Mutating a nanobody against excinuclease ABC subunit C

The target, excinuclease ABC subunit C from Algoriphagus (possibly one domain of it): MPCYFYILYSTKLDKFYVGHTCEDLGERVRKHLTNHQGFTSKAKDWELVYFEEYNDKKEAFSRERQVKSWKSKKRIKELIESKS

The starting nanobody, numbered sequentially along its chain: QVQLVESGGGLVQAGGSLRLSCAASGFTGRIYNPRWYRQAPGKEREWVAAIFEGLNGAYYADSVKGRFTISRDNAKNTVYLQMNSLKPEDTAVYYCNVFALIGTSRFEHYWGQGTQVTVSA

All structures and binding effects here are model predictions, and experiments might show something different.

1. Does Ser105 to Ala make the nanobody stickier to the target? No, it is predicted to be about equally sticky. In the binder's CDR3 loop, Ser105 makes a backbone hydrogen bond to the target's Lys77, which Ala only grazes. That bond seems dispensable, and the starting design remains the incumbent.

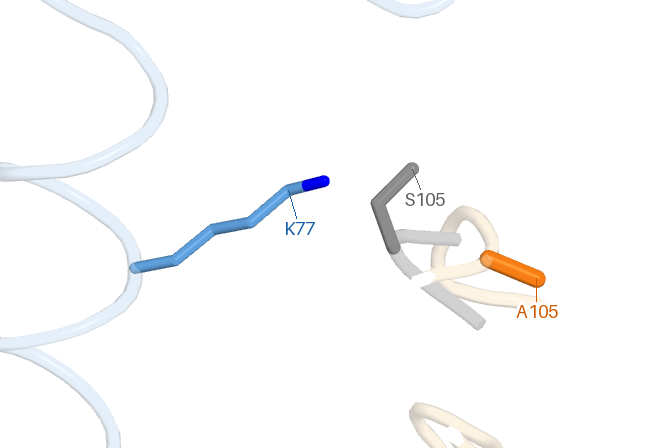
Ser105 to Ala near Lys77, with the old side chain gray, the new one orange and target residues blue. Throughout, dashed lines are the polar contacts of just the one model drawn; the text goes by what most predictions agree on, which may be fewer bonds.

2. Could Tyr32 to Phe, Pro34 to Leu and Leu101 to Met weaken the interaction? Unlikely; they are predicted to strengthen it. Phe32 in CDR1 keeps tyrosine's packing on the target's Val49 and Ile80, a hydrophobic patch with little apparent use for a hydroxyl. Met101 in CDR3 still lies against the target's Glu81, and position 34 remains without steady contact. No mutation can be credited alone, but together they give a new incumbent.

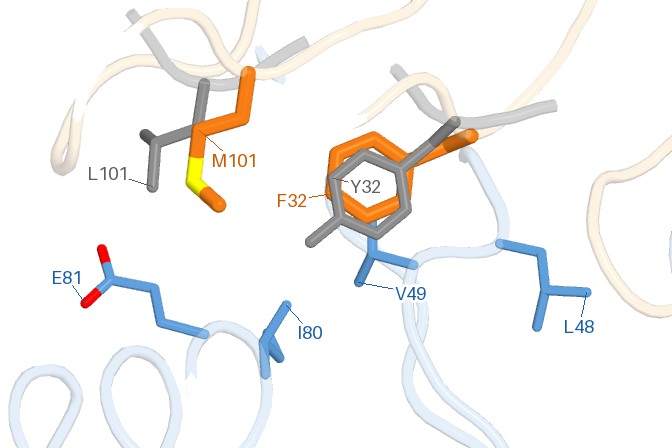
Tyr32 to Phe and Leu101 to Met, with the target's Val49, Ile80 and Glu81.

3. Would you call Asn33 to Tyr, Leu55 to Phe and Phe107 to Asn a gain or a loss? Seemingly a large loss, with no reliable complex predicted. The binder's Asn33 hydrogen-bonds to the target's Glu47 and Leu48, while Leu55 and Phe107 cover hydrophobic patches. Polar Asn plausibly suits the surface of the target's Tyr9, Phe16, Val49 and Ile80 poorly, though any of the mutations could be responsible.

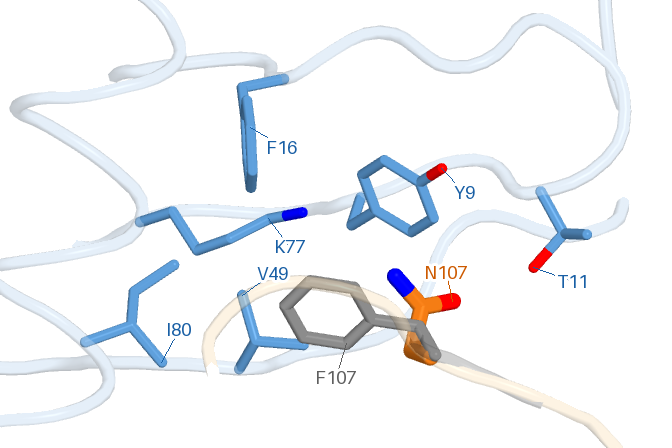
Phe107 to Asn, laid onto the incumbent's pose, with the target's Tyr9, Phe16, Val49 and Ile80.

4. Does Phe107 to Ile make the binder stickier? No, the prediction is about level. The smaller side chain keeps the target's Tyr9 and Phe16 but gives up Val49 and Ile80. The binder's Asn33 loses its hydrogen bonds, while its Asp62 gains a salt bridge to the target's Arg30. These changes may offset each other, and the incumbent stays.

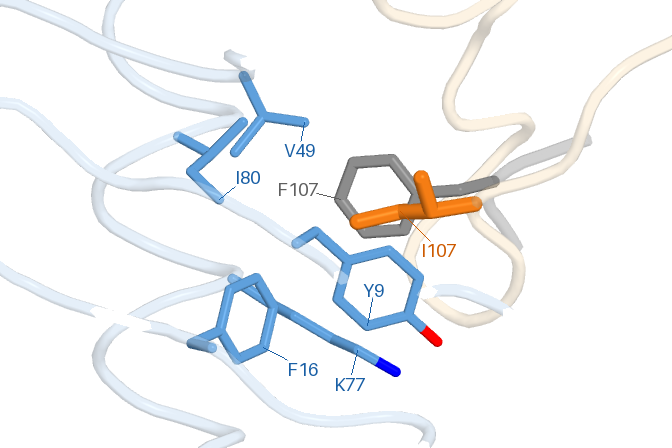
Phe107 to Ile, with the target's Tyr9, Phe16, Val49 and Ile80.

5. Could Ile102 to Leu together with Phe107 to Ile weaken binding? Unlikely; the pair is expected to strengthen it, and both are kept. Ile107 sits as in the previous mutant, so Leu102 appears to make the difference, despite having no steady target contact. It may act through the shape of CDR3, since the binder's Met101 now reaches the target's Ile80 and Ser105 rests against Lys77.

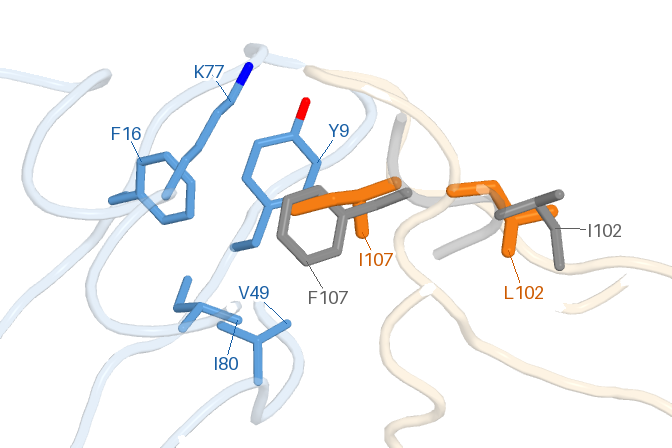
Phe107 to Ile and Ile102 to Leu, with the target's Tyr9, Phe16, Lys77 and Ile80.

6. Is the binder's Arg30 to Phe a gain or a loss? A large predicted loss, with no dependable placement on the target. This CDR1 arginine packs against the target's Lys83, despite their like charges. A rigid ring may be unable to replace its long, flexible, polar side chain.

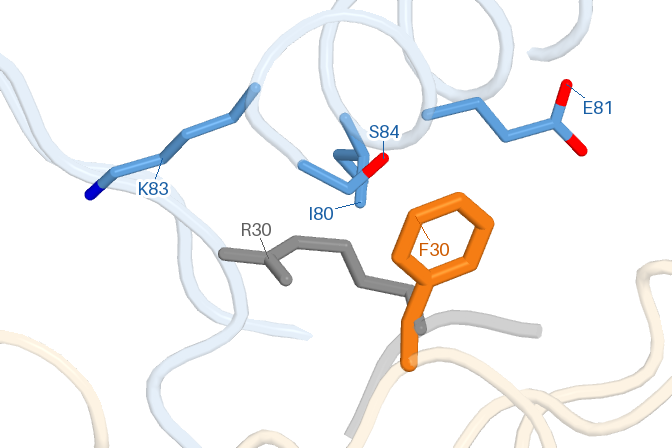
Binder Arg30 to Phe, with the target's Ile80, Glu81, Lys83 and Ser84.

7. Do Arg30 to Leu, Phe99 to Met and Ile107 to Val make the binder stickier? No, far less sticky by prediction, and the binding geometry becomes uncertain. Besides removing the arginine, this mutant takes away the ring lying on the target's Glu47 and Val49 and shortens the side chain on Tyr9 and Phe16. Poorer packing is plausible, but the blame cannot be divided.

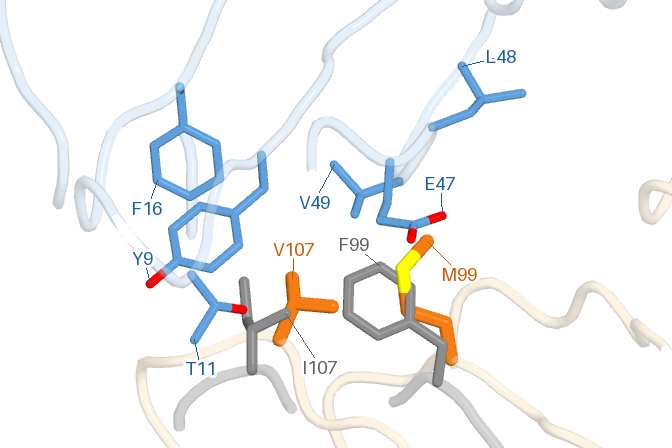
Phe99 to Met and Ile107 to Val, with the target's Tyr9, Phe16, Glu47 and Val49.

8. Could the binder's Arg30 to Gln weaken the interaction? Yes, the model expects it to. Gln touches the target's Ser84 instead of Lys83, and the binder's Ser105 loses its hold on Lys77. Removing the like charge brings no net benefit, which suggests that arginine's reach is worth more than any repulsion costs.

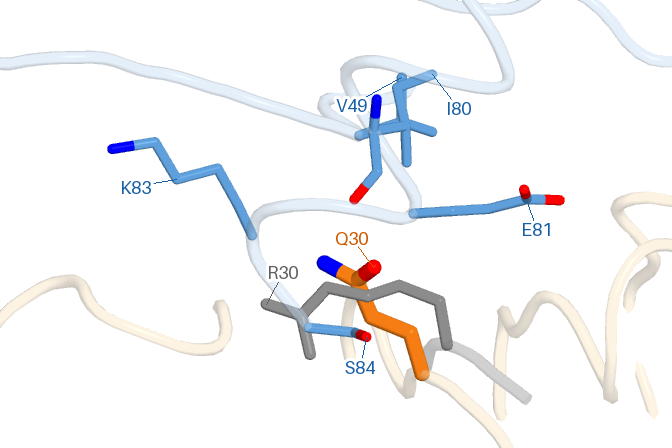
Binder Arg30 to Gln, with the target's Lys83 and Ser84.

9. How would you judge Ser105 to Gln, gain or loss? Seemingly neither; it is a predicted wash. Serine's packing and backbone hydrogen bond with the target's Lys77 dwindle to a glancing touch. As with Ala, little seems to depend on that contact, and the incumbent keeps its serine.

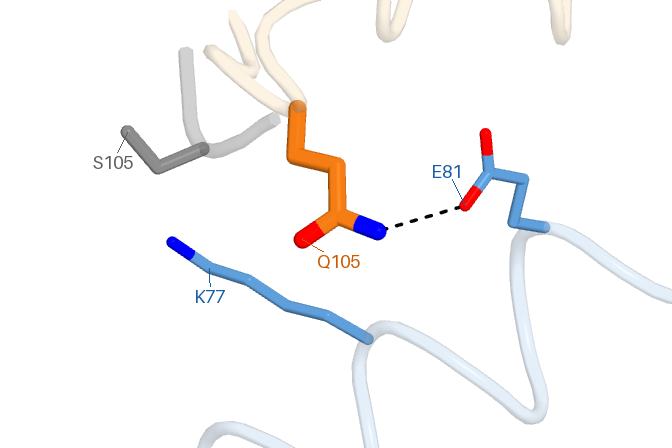
Ser105 to Gln, with the target's Lys77 and Glu81.

10. Do Phe52 to Ile, Asn56 to Arg, Thr104 to Ser and Glu108 to Thr make the binder stickier? Yes, stickier in the model, and this mutant becomes the incumbent. Ile52 in CDR2 keeps the target's Val29 but lets go of Leu33. Thr108 just brushes the target's Thr11, and positions 56 and 104 have no steady contact before or after. The contacts do not explain the gain.

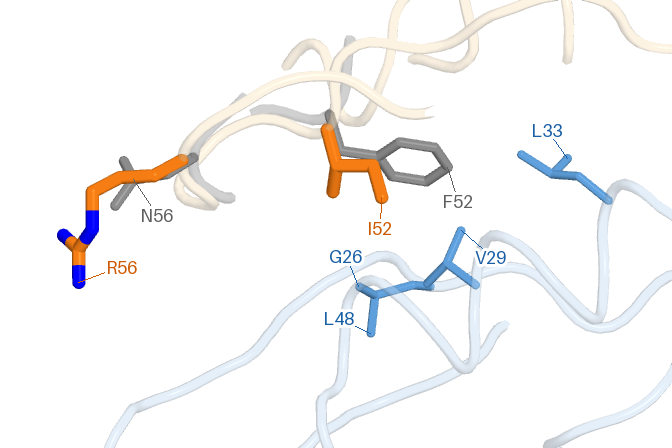
Phe52 to Ile and Asn56 to Arg, with the target's Gly26, Val29 and Leu33.

11. Could Gly54 to Arg and Tyr59 to Met weaken binding? Yes, the predicted weakening is large. In CDR2, Arg54 packs on the target's Phe51, which glycine hardly reaches, but Met59 keeps only Gly26 of tyrosine's contacts with the target's Gly26 and Arg30. The binder's own Arg30 also leaves Lys83. Either losing the ring or restricting the flexible glycine backbone could be costly.

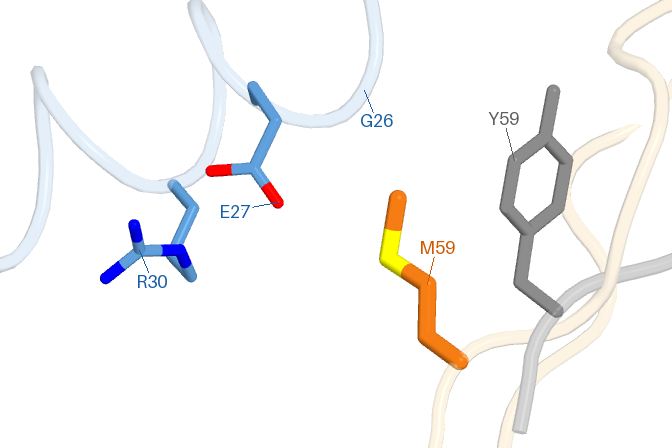
Tyr59 to Met, with the target's Gly26, Glu27 and Arg30.

12. Are the binder's Arg30 to Ile and Gly54 to Val a gain or a loss? Seemingly a large loss in predicted binding. Ile30 trades the target's Lys83 for Glu81 and Ser84, while Val54 settles against Leu48 and Phe51. Added hydrophobic contact is evidently no guarantee. The result fits the earlier cost of replacing this arginine, though Val54 may contribute.

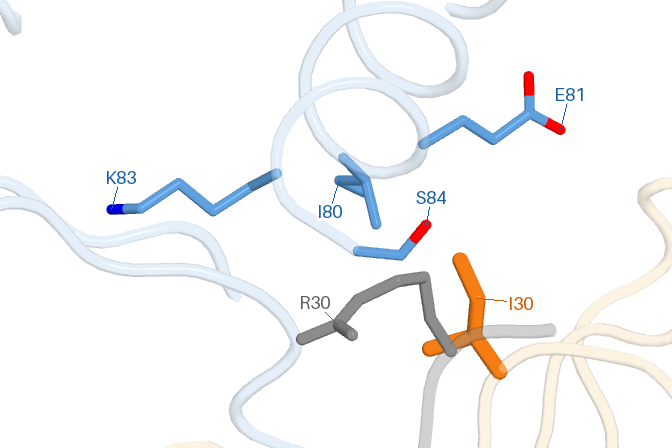
Binder Arg30 to Ile, with the target's Glu81, Lys83 and Ser84.

13. Do Glu53 to Leu, Ala58 to Thr, Met101 to Arg and Ser105 to Gly make the binder stickier? No, it is predicted to be much less sticky, without a trustworthy docked structure. Of the replaced residues, only Met101 has substantial contact, with the target's Ile80 and Glu81. Arg might pair with the glutamate but would bring charge beside the isoleucine. That is one possible cause among the four mutations.

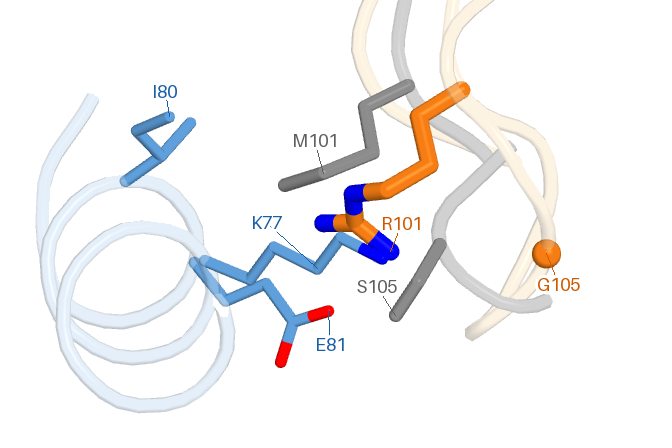
Met101 to Arg and Ser105 to Gly, with the target's Lys77, Ile80 and Glu81.

14. Could Asn33 to Asp weaken the interaction? Unlikely; it is predicted to strengthen it, and Asp33 is carried forward. By now this CDR1 position has no steady target contact with either side chain, although the binder's Ser105 regains its packing on Lys77. The mutation earns the credit, but direct contacts offer no explanation.

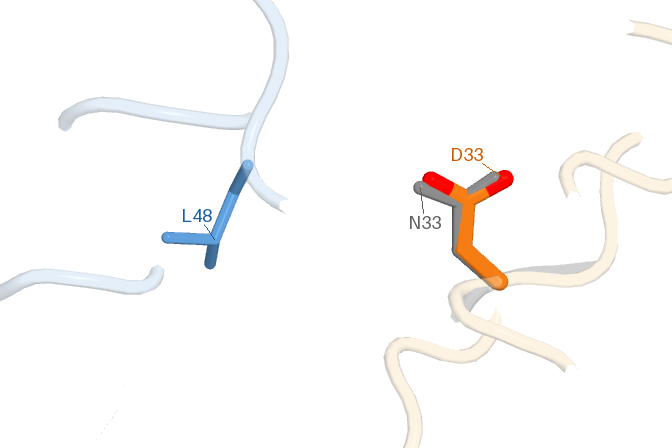
Asn33 to Asp, with the target's Leu48.

15. Would you call the binder's Arg30 to Ile, Glu53 to Pro, Gly54 to Val and Arg106 to Gly a gain or a loss? Seemingly a loss, on the model's reckoning. The incumbent's Arg30 hydrogen-bonds to the backbone of the target's Ile80 and packs on Lys83. Ile30 touches Ile80, Glu81 and Ser84, but its side chain cannot donate that bond. Val54 meets the target's Phe51, and Pro53 and Gly106 make no steady contact. The binder's Asp33 also ends up near the like-charged Glu47, another possible cost.

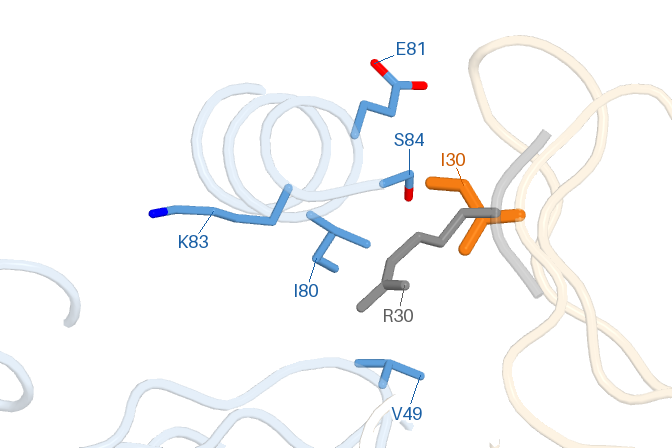
Binder Arg30 to Ile, with the target's Ile80, Glu81, Lys83 and Ser84.

16. Do Ile52 to Ser, Met101 to Ile and Ile107 to Phe make the binder stickier? No, far less sticky in the prediction, which cannot settle on an arrangement. Ser offers little hydrophobic surface to the target's Val29, and branched Ile may fit Ile80 and Glu81 less well than Met. Phe107 served earlier designs, so the other mutations are likelier suspects, though its surroundings have since changed.

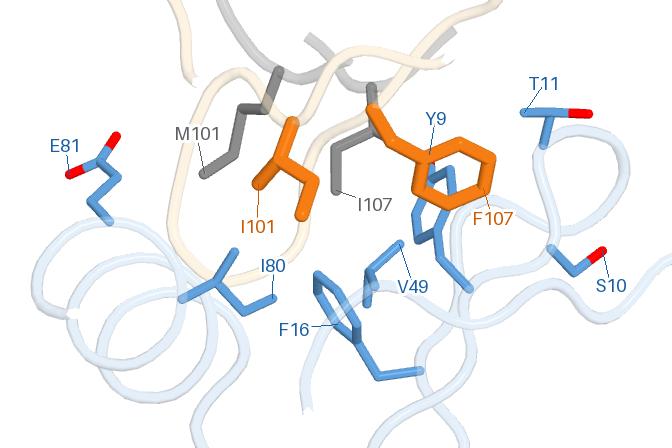
Ile107 to Phe and Met101 to Ile, laid onto the incumbent's pose, with the target's Tyr9, Phe16, Ile80 and Glu81.

17. Could Ile107 to Val and His109 to Glu weaken binding? Yes, they likely weaken it greatly, and no credible complex is modelled. His109 in CDR3 hydrogen-bonds to the target's Glu47, which a glutamate would tend to repel. Val107 offers less surface to the target's Tyr9 and Phe16. Neither is tested alone, so either could matter.

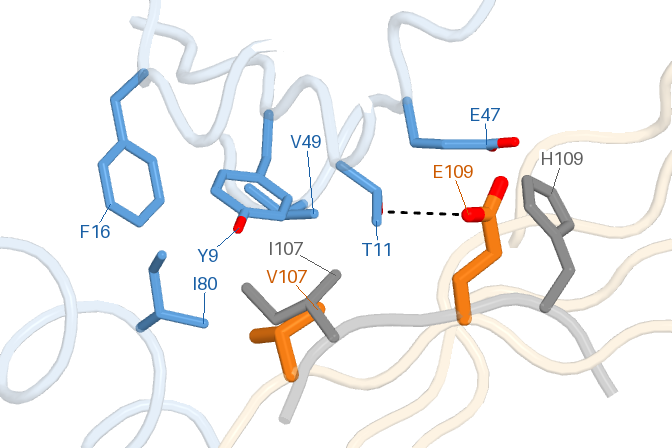
Ile107 to Val and His109 to Glu, with the target's Tyr9, Phe16 and Glu47.

18. Is Ile52 to Leu a gain or a loss? A predicted loss. Both isomers pack on the target's Val29, but in the mutant the binder's Arg30 loses its hydrogen bond to Ile80. Different branching may shift how the whole nanobody sits.

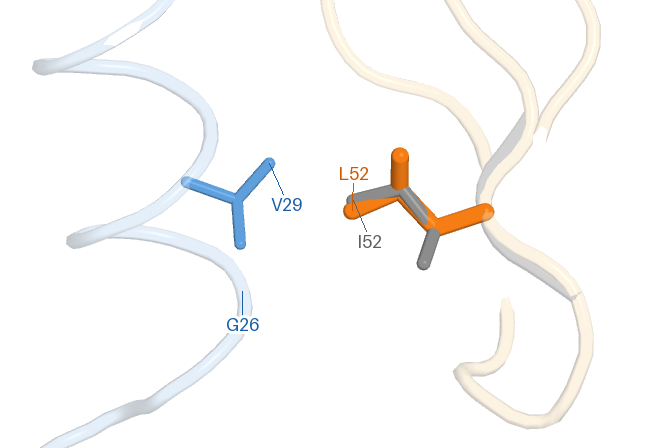
Ile52 to Leu, with the target's Gly26 and Val29.

19. Does Phe32 to Val make the binder stickier? No, it is expected to be far less sticky, and its position on the target becomes doubtful. The ring spans the target's Val49 and Ile80, and valine is probably too short to do so. Hydrophobic character alone seems insufficient here.

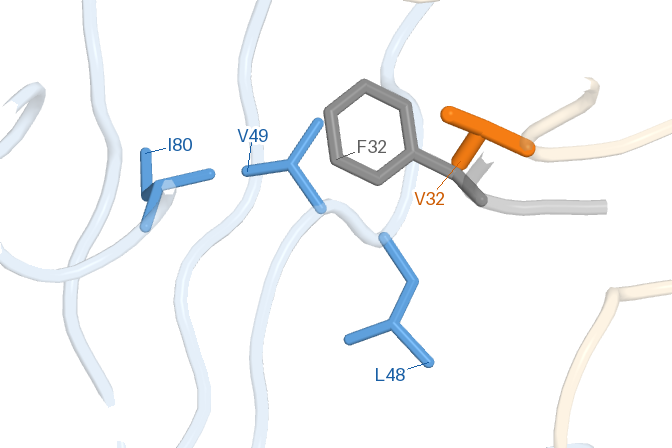
Phe32 to Val, with the target's Leu48, Val49 and Ile80.

The best design overall is mutant 14, which also carries the mutations of mutants 2, 5 and 10. It is predicted to bind far better than the start, with a confidently modelled interface.

Its sequence: QVQLVESGGGLVQAGGSLRLSCAASGFTGRIFDLRWYRQAPGKEREWVAAIIEGLRGAYYADSVKGRFTISRDNAKNTVYLQMNSLKPEDTAVYYCNVFAMLGSSRITHYWGQGTQVTVSA

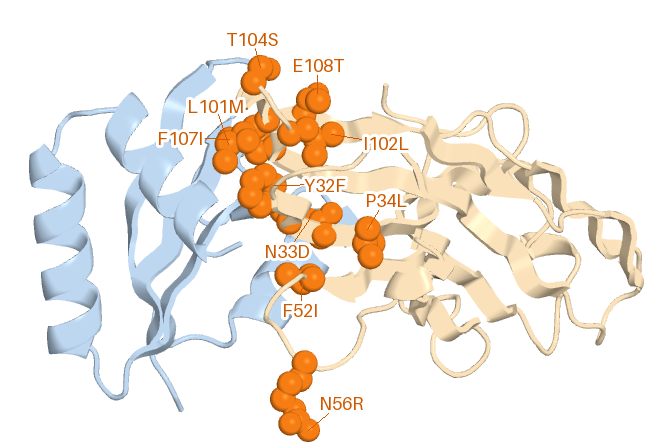
The final complex, with the target pale blue, the binder pale orange and side chains that differ from the start as orange spheres.

What does this target want from a binder? The predictions favor hydrophobic side chains of the right size and shape: an aromatic ring at binder position 32 over the target's Val49 and Ile80, Ile or Phe at 107 on Tyr9 and Phe16, and Ile rather than Leu at 52 on Val29. The best design also lays Phe99 on the target's Glu47 and Val49, Met101 on Ile80 and Glu81, Leu55 on Phe51, and Trp47 and Tyr59 along the helix bearing Arg30, though their individual worth is untested.

Among polar residues, the predictions favor arginine at binder position 30, reaching the target's Lys83 and the Ile80 backbone. The binder's Arg35 and His109 partner the target's Glu47, and Asp62 pairs with the target's Arg30. Asp33 and Leu102 appear to help without steady contact, while position 105 tolerates Ser, Ala or Gln.

The predictions argue most clearly against replacing the binder's Arg30 or shrinking Phe32 to Val. More tentatively, since these come only in combinations, they discourage replacing Gly54, putting Asn or Val at 107, and placing an acid at 109 opposite the target's Glu47.